User: The target is a bacterial HEPN domain-containing protein: MTAKRITTRKIERTKYVVYLKKAEEFYYTMLEAKNEKRWNAVGLNAIHCAISACDAVLVFHLGLRSSGDDHSDAADLLSTVSNIQDIKQKSKTLANILSKKNLVEYEDRDFLENEAETLIKLTTRFFDWVKSKIGT

The starting binder is a nanobody, numbered sequentially along its chain: QVQLVESGGGLVQAGGSLRLSCAASGSVSRILAVGWYRQAPGKQRDFLAVINSADITNYADSVKGRFTISRDNAKNTAYLQMNSLKVEDTAVYYCAAFVSEQDIREYWGQGTQVTVSS

The predicted pose of the binder on its target:
Amino acid sequence: MTAKRITTRKIERTKYVVYLKKAEEFYYTMLEAKNEKRWNAVGLNAIHCAISACDAVLVFHLGLRSSGDDHSDAADLLSTVSNIQDIKQKSKTLANILSKKNLVEYEDRDFLENEAETLIKLTTRFFDWVKSKIGT
Amino acid sequence: QVQLVESGGGLVQAGGSLRLSCAASGSVSRILAVGWYRQAPGKQRDFLAVINSADITNYADSVKGRFTISRDNAKNTAYLQMNSLKVEDTAVYYCAAFVSEQDIREYWGQGTQVTVSS
Repeated sequence: MTAKRITTRKIERTKYVVYLKKAEEFYYTMLEAKNEKRWNAVGLNAIHCAISACDAVLVFHLGLRSSGDDHSDAADLLSTVSNIQDIKQKSKTLANILSKKNLVEYEDRDFLENEAETLIKLTTRFFDWVKSKIGT
Repeated sequence: QVQLVESGGGLVQAGGSLRLSCAASGSVSRILAVGWYRQAPGKQRDFLAVINSADITNYADSVKGRFTISRDNAKNTAYLQMNSLKVEDTAVYYCAAFVSEQDIREYWGQGTQVTVSS
């Protein structure tokens, strides 16, 4: 058996601020959607907040991000950043968030309120952690 | 708009030290992060160090322990203290700033030459 290879793309480390700004925009849009009980929109914005927040950490610390079609690779790549406390726990949180992507984006049913509330909680915890490590 | 001007480059003997400055003017309150880079002849530009507005820093492995990035908010200036310089540190050094405007804009200085002689 061979180890899984993660395709990456080099990004200038100072550009991490672009990804952090995107995460903030998705985060606040998620909260607006929650207030309007738009659970599909909550799910979409939670997923993209988490992806962008992860990319901000990866770019800041490694100068790269995952570039493959499988966004779960971002969680695996995040787990390799060895100088951040709690990285293993937060990578699992990210993986849990991203496991809902197909349900949110492609399933032929609505994302449910209880599913959205769980995702809001996970995404808020993950994004707060990211801001504590690289926030401006 | 932000303008960046590097200074402090020059000729130094191996083992010596230099401090580079990156002075920012214009819309400086919106700067989110400043980075230092270098480009040696015939090579791609290399990242060296970054500092953000919360003073969180990160360094390339090749310079960790020898180079220190810092900033002085009152002077709107970022610094790169370079110690234990080697001939392979010879390059043009650039600073870059990422600035929050309608979107995030990047600005680069003109560069300052650092030459390390043996």

Model: Every structure and binding outcome here is predicted rather than measured.

User: What does T57F do to affinity for the target?

Model: Predicted affinity stays about the same. Binder Thr57, in CDR2, only grazes target Phe60, as does phenylalanine. A few contacts appear elsewhere without evident benefit, so the starting design remains the reference.

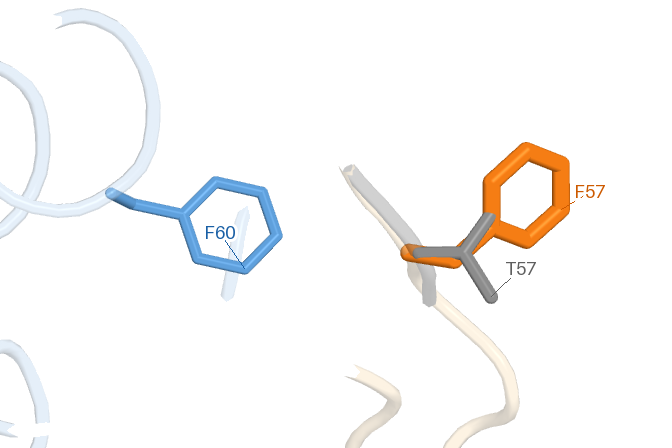
T57F is shown near target Phe60, with the old side chain gray, the new one orange and the target blue. These views use one predicted model apiece and draw its polar contacts as dashes; a bond that most other predictions lack is treated as absent in the text.

User: Does S100L weaken the interaction?

Model: No, the modelled interaction tightens. Binder Ser100, in CDR3, has no stable contact, whereas leucine rests against target Lys21, plausibly along its hydrocarbon stem. The backbone of binder Tyr59 also gains a hydrogen bond to target Arg13. This variant becomes the reference.

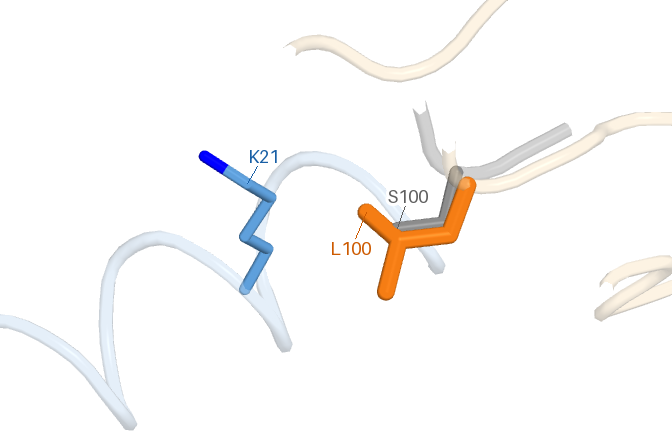
S100L is shown with target Lys21.

User: Is the S53V variant worth pursuing for binding?

Model: No, it is predicted to bind far worse. Binder Ser53, in CDR2, merely brushes target Thr136, yet valine leaves no reliable bound structure. A branched side chain may fit poorly here.

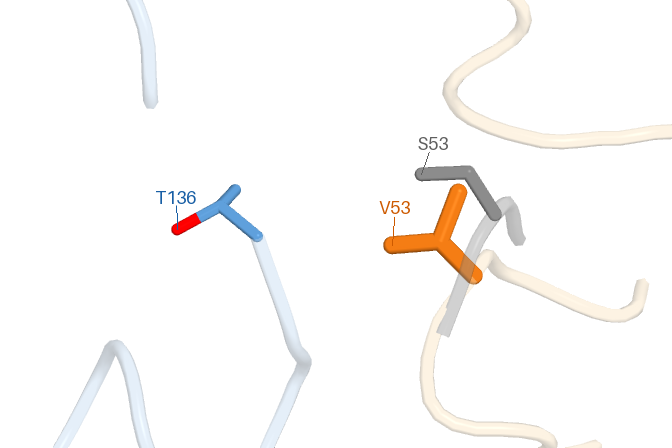
S53V is shown with target Thr136.

User: Would you expect I104T to loosen the binder's hold?

Model: Yes, the predicted hold loosens. Binder Ile104, in CDR3, lies against target Val17, Val18 and Lys21. Threonine keeps both valines but loses the lysine, and a new contact between binder Ala33 and target Tyr16 does not compensate. The larger, nonpolar isoleucine probably covers this patch better.

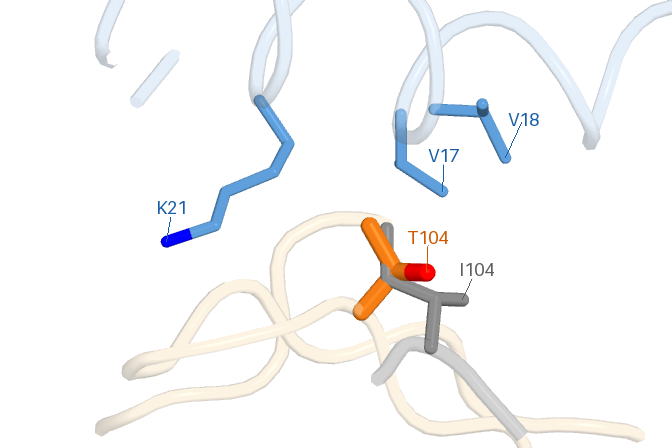
I104T is shown with target Val17, Val18 and Lys21.

User: Tell me plainly whether N58R helps or harms binding.

Model: It harms predicted binding severely. Binder Asn58, in CDR2, hydrogen-bonds to target Arg13 and His61 and leans on Phe60. With arginine, no convincing complex emerges, perhaps because a long, positive side chain is unwelcome beside target Arg13.

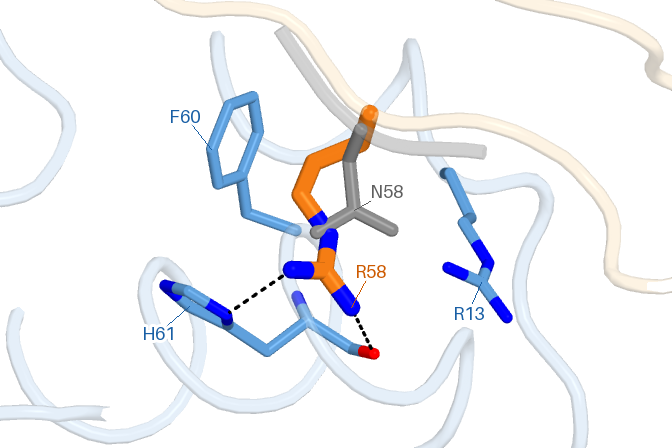
N58R is shown with target Arg13, Phe60 and His61.

User: What does A33T do to affinity?

Model: It sharply reduces predicted affinity. Binder Ala33, in CDR1, just reaches target Tyr16 and Val17, while the threonine variant cannot be placed with confidence. Burying a hydroxyl against these largely nonpolar side chains may be costly.

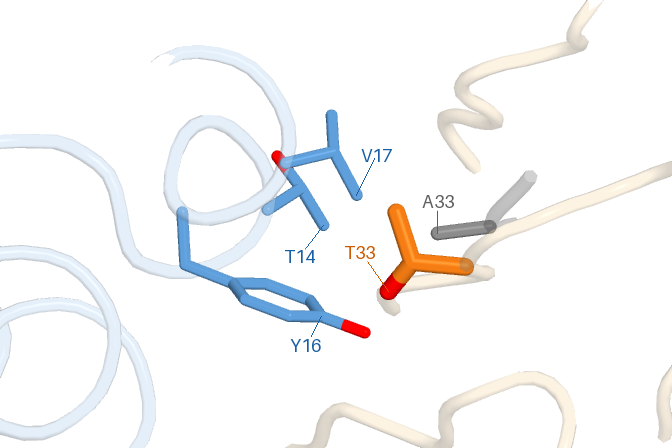
A33T is shown with target Thr14, Tyr16 and Val17.

User: Does A33V weaken the interaction?

Model: No, it is predicted to tighten. Where alanine makes only glancing contact, binder Val33 nestles against target Thr14, Tyr16 and Val17. Valine resembles threonine in shape, so its nonpolar character likely makes the difference. Elsewhere, binder Leu32 replaces Asn52 in packing against target Thr136, and binder Tyr59 loses its hydrogen bond. The reference now carries A33V+S100L.

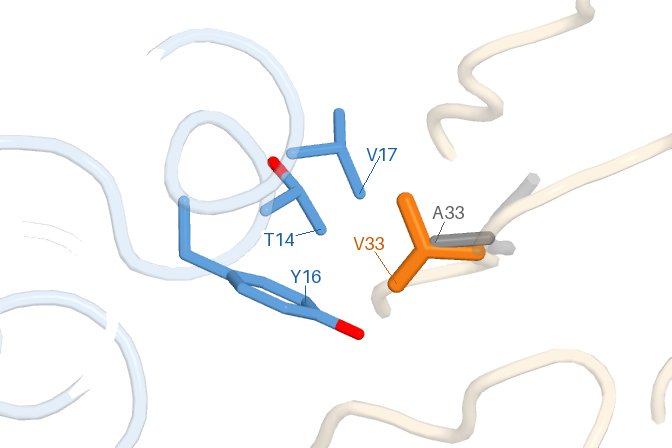
A33V is shown with target Thr14, Tyr16 and Val17.

User: Is G35L worth pursuing for binding?

Model: No, computed binding is much worse. Binder Gly35, in CDR1, skims target Thr14, and leucine yields no dependable binding arrangement. There is probably too little room for its bulk.

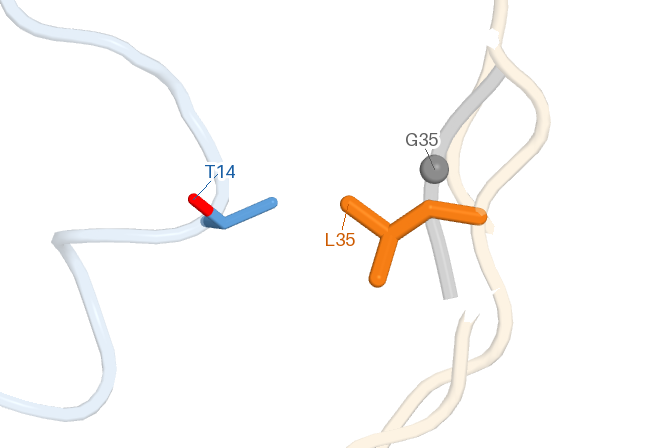
G35L is shown with target Thr14.

User: Would you expect I56L to loosen the hold?

Model: No, the expected hold is essentially unchanged. At this CDR2 position, either side chain sits against target Phe60 and Ile134, suggesting that both hydrophobic shapes fit. Binder Leu32 loses its contact with target Thr136 at no apparent cost. The reference keeps Ile56.

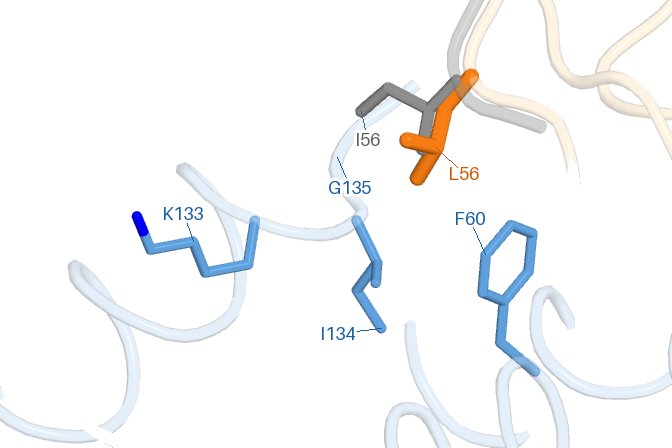
I56L is shown with target Phe60, Lys133, Ile134 and Gly135.

User: Tell me plainly whether S53T helps or harms binding.

Model: It harms predicted binding. In the current reference, binder Ser53 hydrogen-bonds to the backbone of target Thr136. Threonine hardly contacts that residue, and binder Leu32 loses its packing there too. As with valine, branching may be the obstacle, even with the hydroxyl retained.

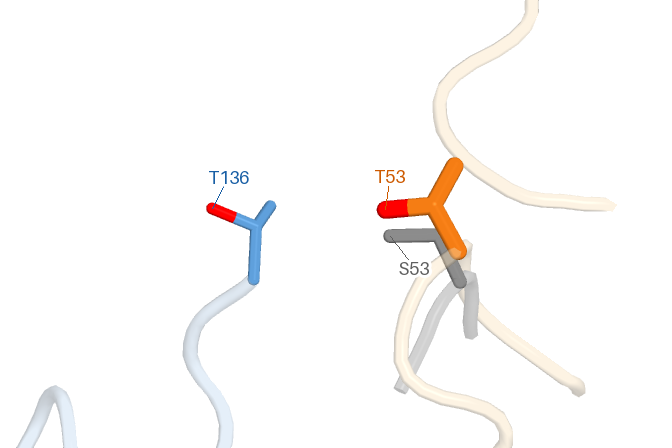
S53T is shown with target Thr136.

User: What does F98N do to affinity?

Model: It raises predicted affinity. Binder Phe98, in CDR3, contacts target Thr14, Lys15 and Val17. Asparagine keeps the threonine and valine but releases the lysine, which now forms a salt bridge with binder Glu106. Binder Asn52 and Ala54 also gain packing against target Thr136, while binder Leu32 loses it. Removing the ring may help the charges pair, although the starting design has that bridge even with phenylalanine. This step adds F98N to the reference.

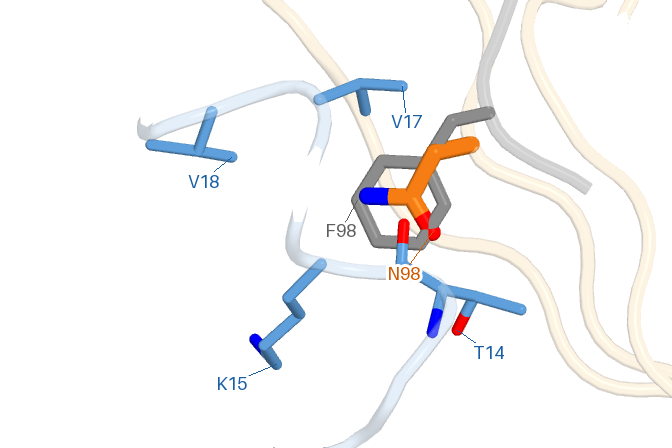
F98N is shown with target Thr14, Lys15, Val17 and Val18.

User: Does V33W weaken the interaction?

Model: Yes, the modelled interaction weakens greatly. Binder Val33 fits against target Thr14, Tyr16 and Val17, but tryptophan gives no trustworthy complex. Its double ring presumably overfills the space.

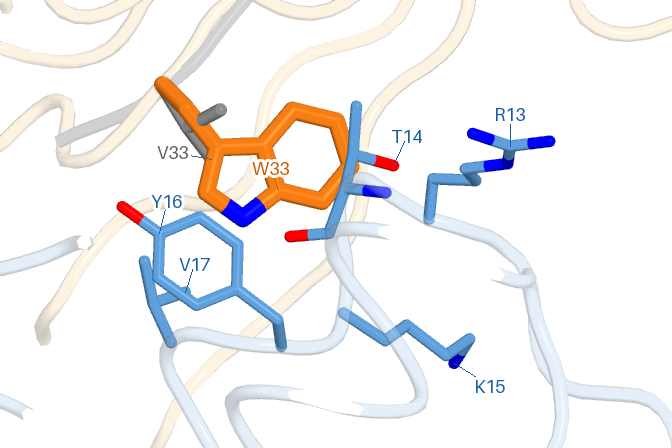
V33W is laid onto the earlier design's pose, with target Arg13, Thr14, Lys15, Tyr16 and Val17.

User: Is E106L worth pursuing for binding?

Model: No, it is predicted to bind far worse. Binder Glu106, in CDR3, forms the salt bridge with target Lys15; leucine still touches the lysine but cannot pair with its charge. Binder Leu32 also loses target Val17, and binder Asn52 and Ala54 lose their packing against target Thr136. The charge pair may steady the wider interface.

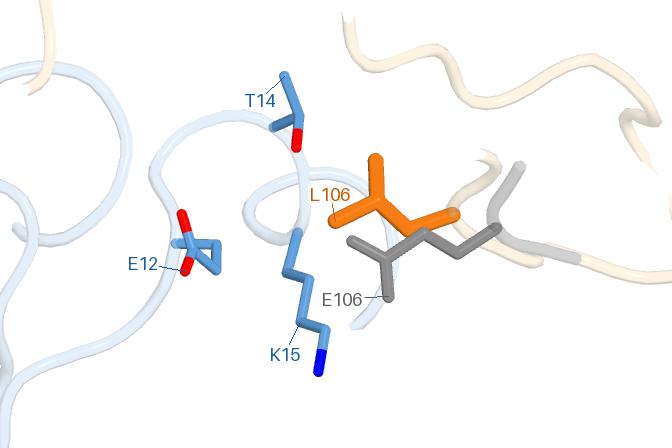
E106L is shown with target Glu12, Thr14 and Lys15.

User: Would you expect V34G to loosen the hold?

Model: No, the computed hold is about the same. Binder Val34, in CDR1, has only marginal contact with target Thr14, as does glycine, so the side chain seems to add little to the interface. The reference keeps valine.

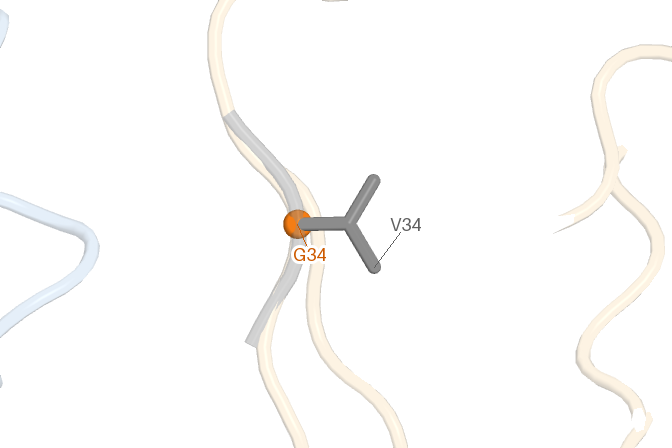
V34G is shown with no target residue close enough to draw.

User: Tell me plainly whether N52Q helps or harms binding.

Model: It badly harms predicted binding. Binder Asn52, in CDR2, hydrogen-bonds to target Tyr16 and the backbone of Ile134 and Gly135, and rests against Thr136. Glutamine keeps the amide, yet no credible bound structure results. Its extra carbon probably pushes that group out of position.

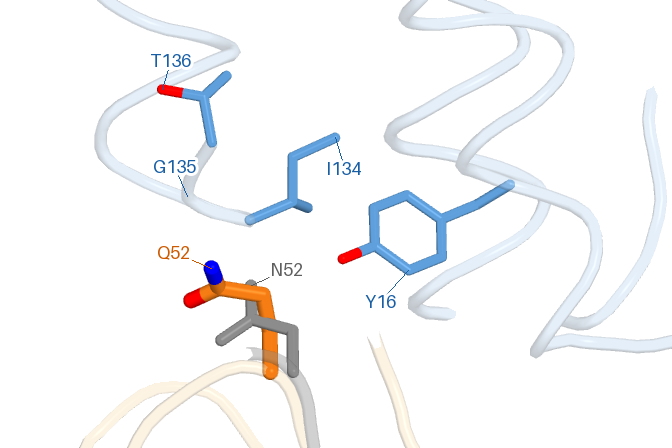
N52Q is shown with target Tyr16, Ile134, Gly135 and Thr136.

User: What does N52T do to affinity?

Model: Predicted affinity falls steeply. Threonine lies against target Tyr16 but makes none of asparagine's hydrogen bonds. Binder Tyr37, in the framework, also loses its hydrogen bonds and packing with target Thr14. Together, the two mutations at position 52 suggest that both the amide and its reach matter.

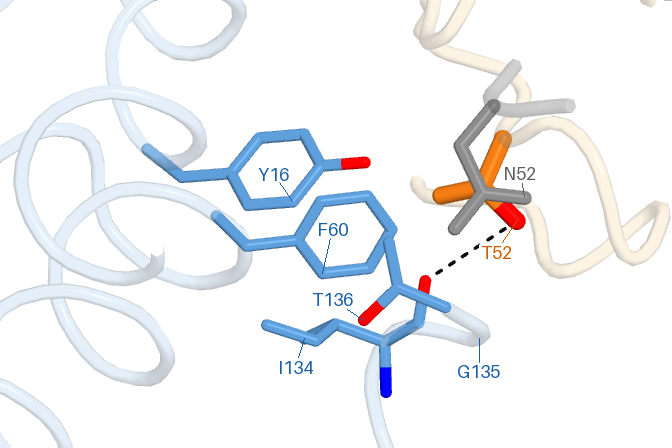
N52T is shown with target Tyr16, Phe60, Ile134, Gly135 and Thr136.

User: Which design is best overall?

Model: A33V+F98N+S100L, which has a confidently modelled interface and is predicted to bind far better than the start: QVQLVESGGGLVQAGGSLRLSCAASGSVSRILVVGWYRQAPGKQRDFLAVINSADITNYADSVKGRFTISRDNAKNTAYLQMNSLKVEDTAVYYCAANVLEQDIREYWGQGTQVTVSS

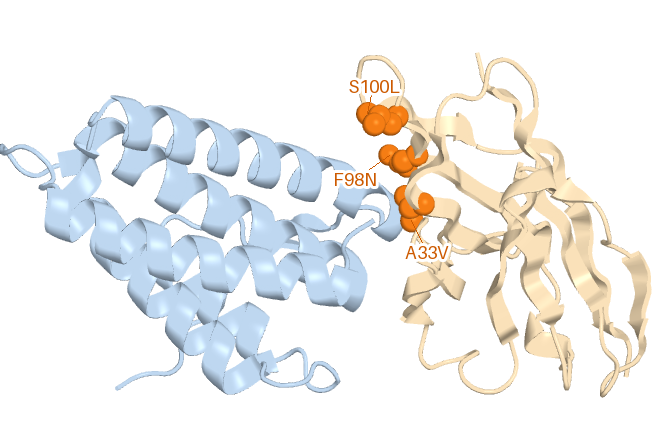
The final complex is shown with the target pale blue, the binder pale orange and the side chains of A33V+F98N+S100L as orange spheres.

User: What does this target want from a binder?

Model: The predictions favor precisely placed polar groups: binder Asn52 for target Tyr16 and the C-terminal backbone, binder Asn58 for target Arg13 and His61, and negatively charged binder Glu106 for target Lys15. Binder framework residues Tyr37, Arg45 and Phe47 also engage the target's Glu12 to Thr14 stretch, though no step tests them.

They also favor moderately sized hydrophobic side chains: binder Val33 and Ile104 around target Val17, and isoleucine or leucine at binder position 56 against target Phe60 and Ile134. In CDR3, asparagine is preferred to phenylalanine at 98, and leucine to serine at 100, although that leucine's contact with target Lys21 is not a steady feature of the final model.

On the binder, they argue against a hydroxyl or large ring at 33, bulk at 35, branching at 53, glutamine or threonine at 52, arginine at 58, a smaller polar residue at 104 and loss of the charge at 106.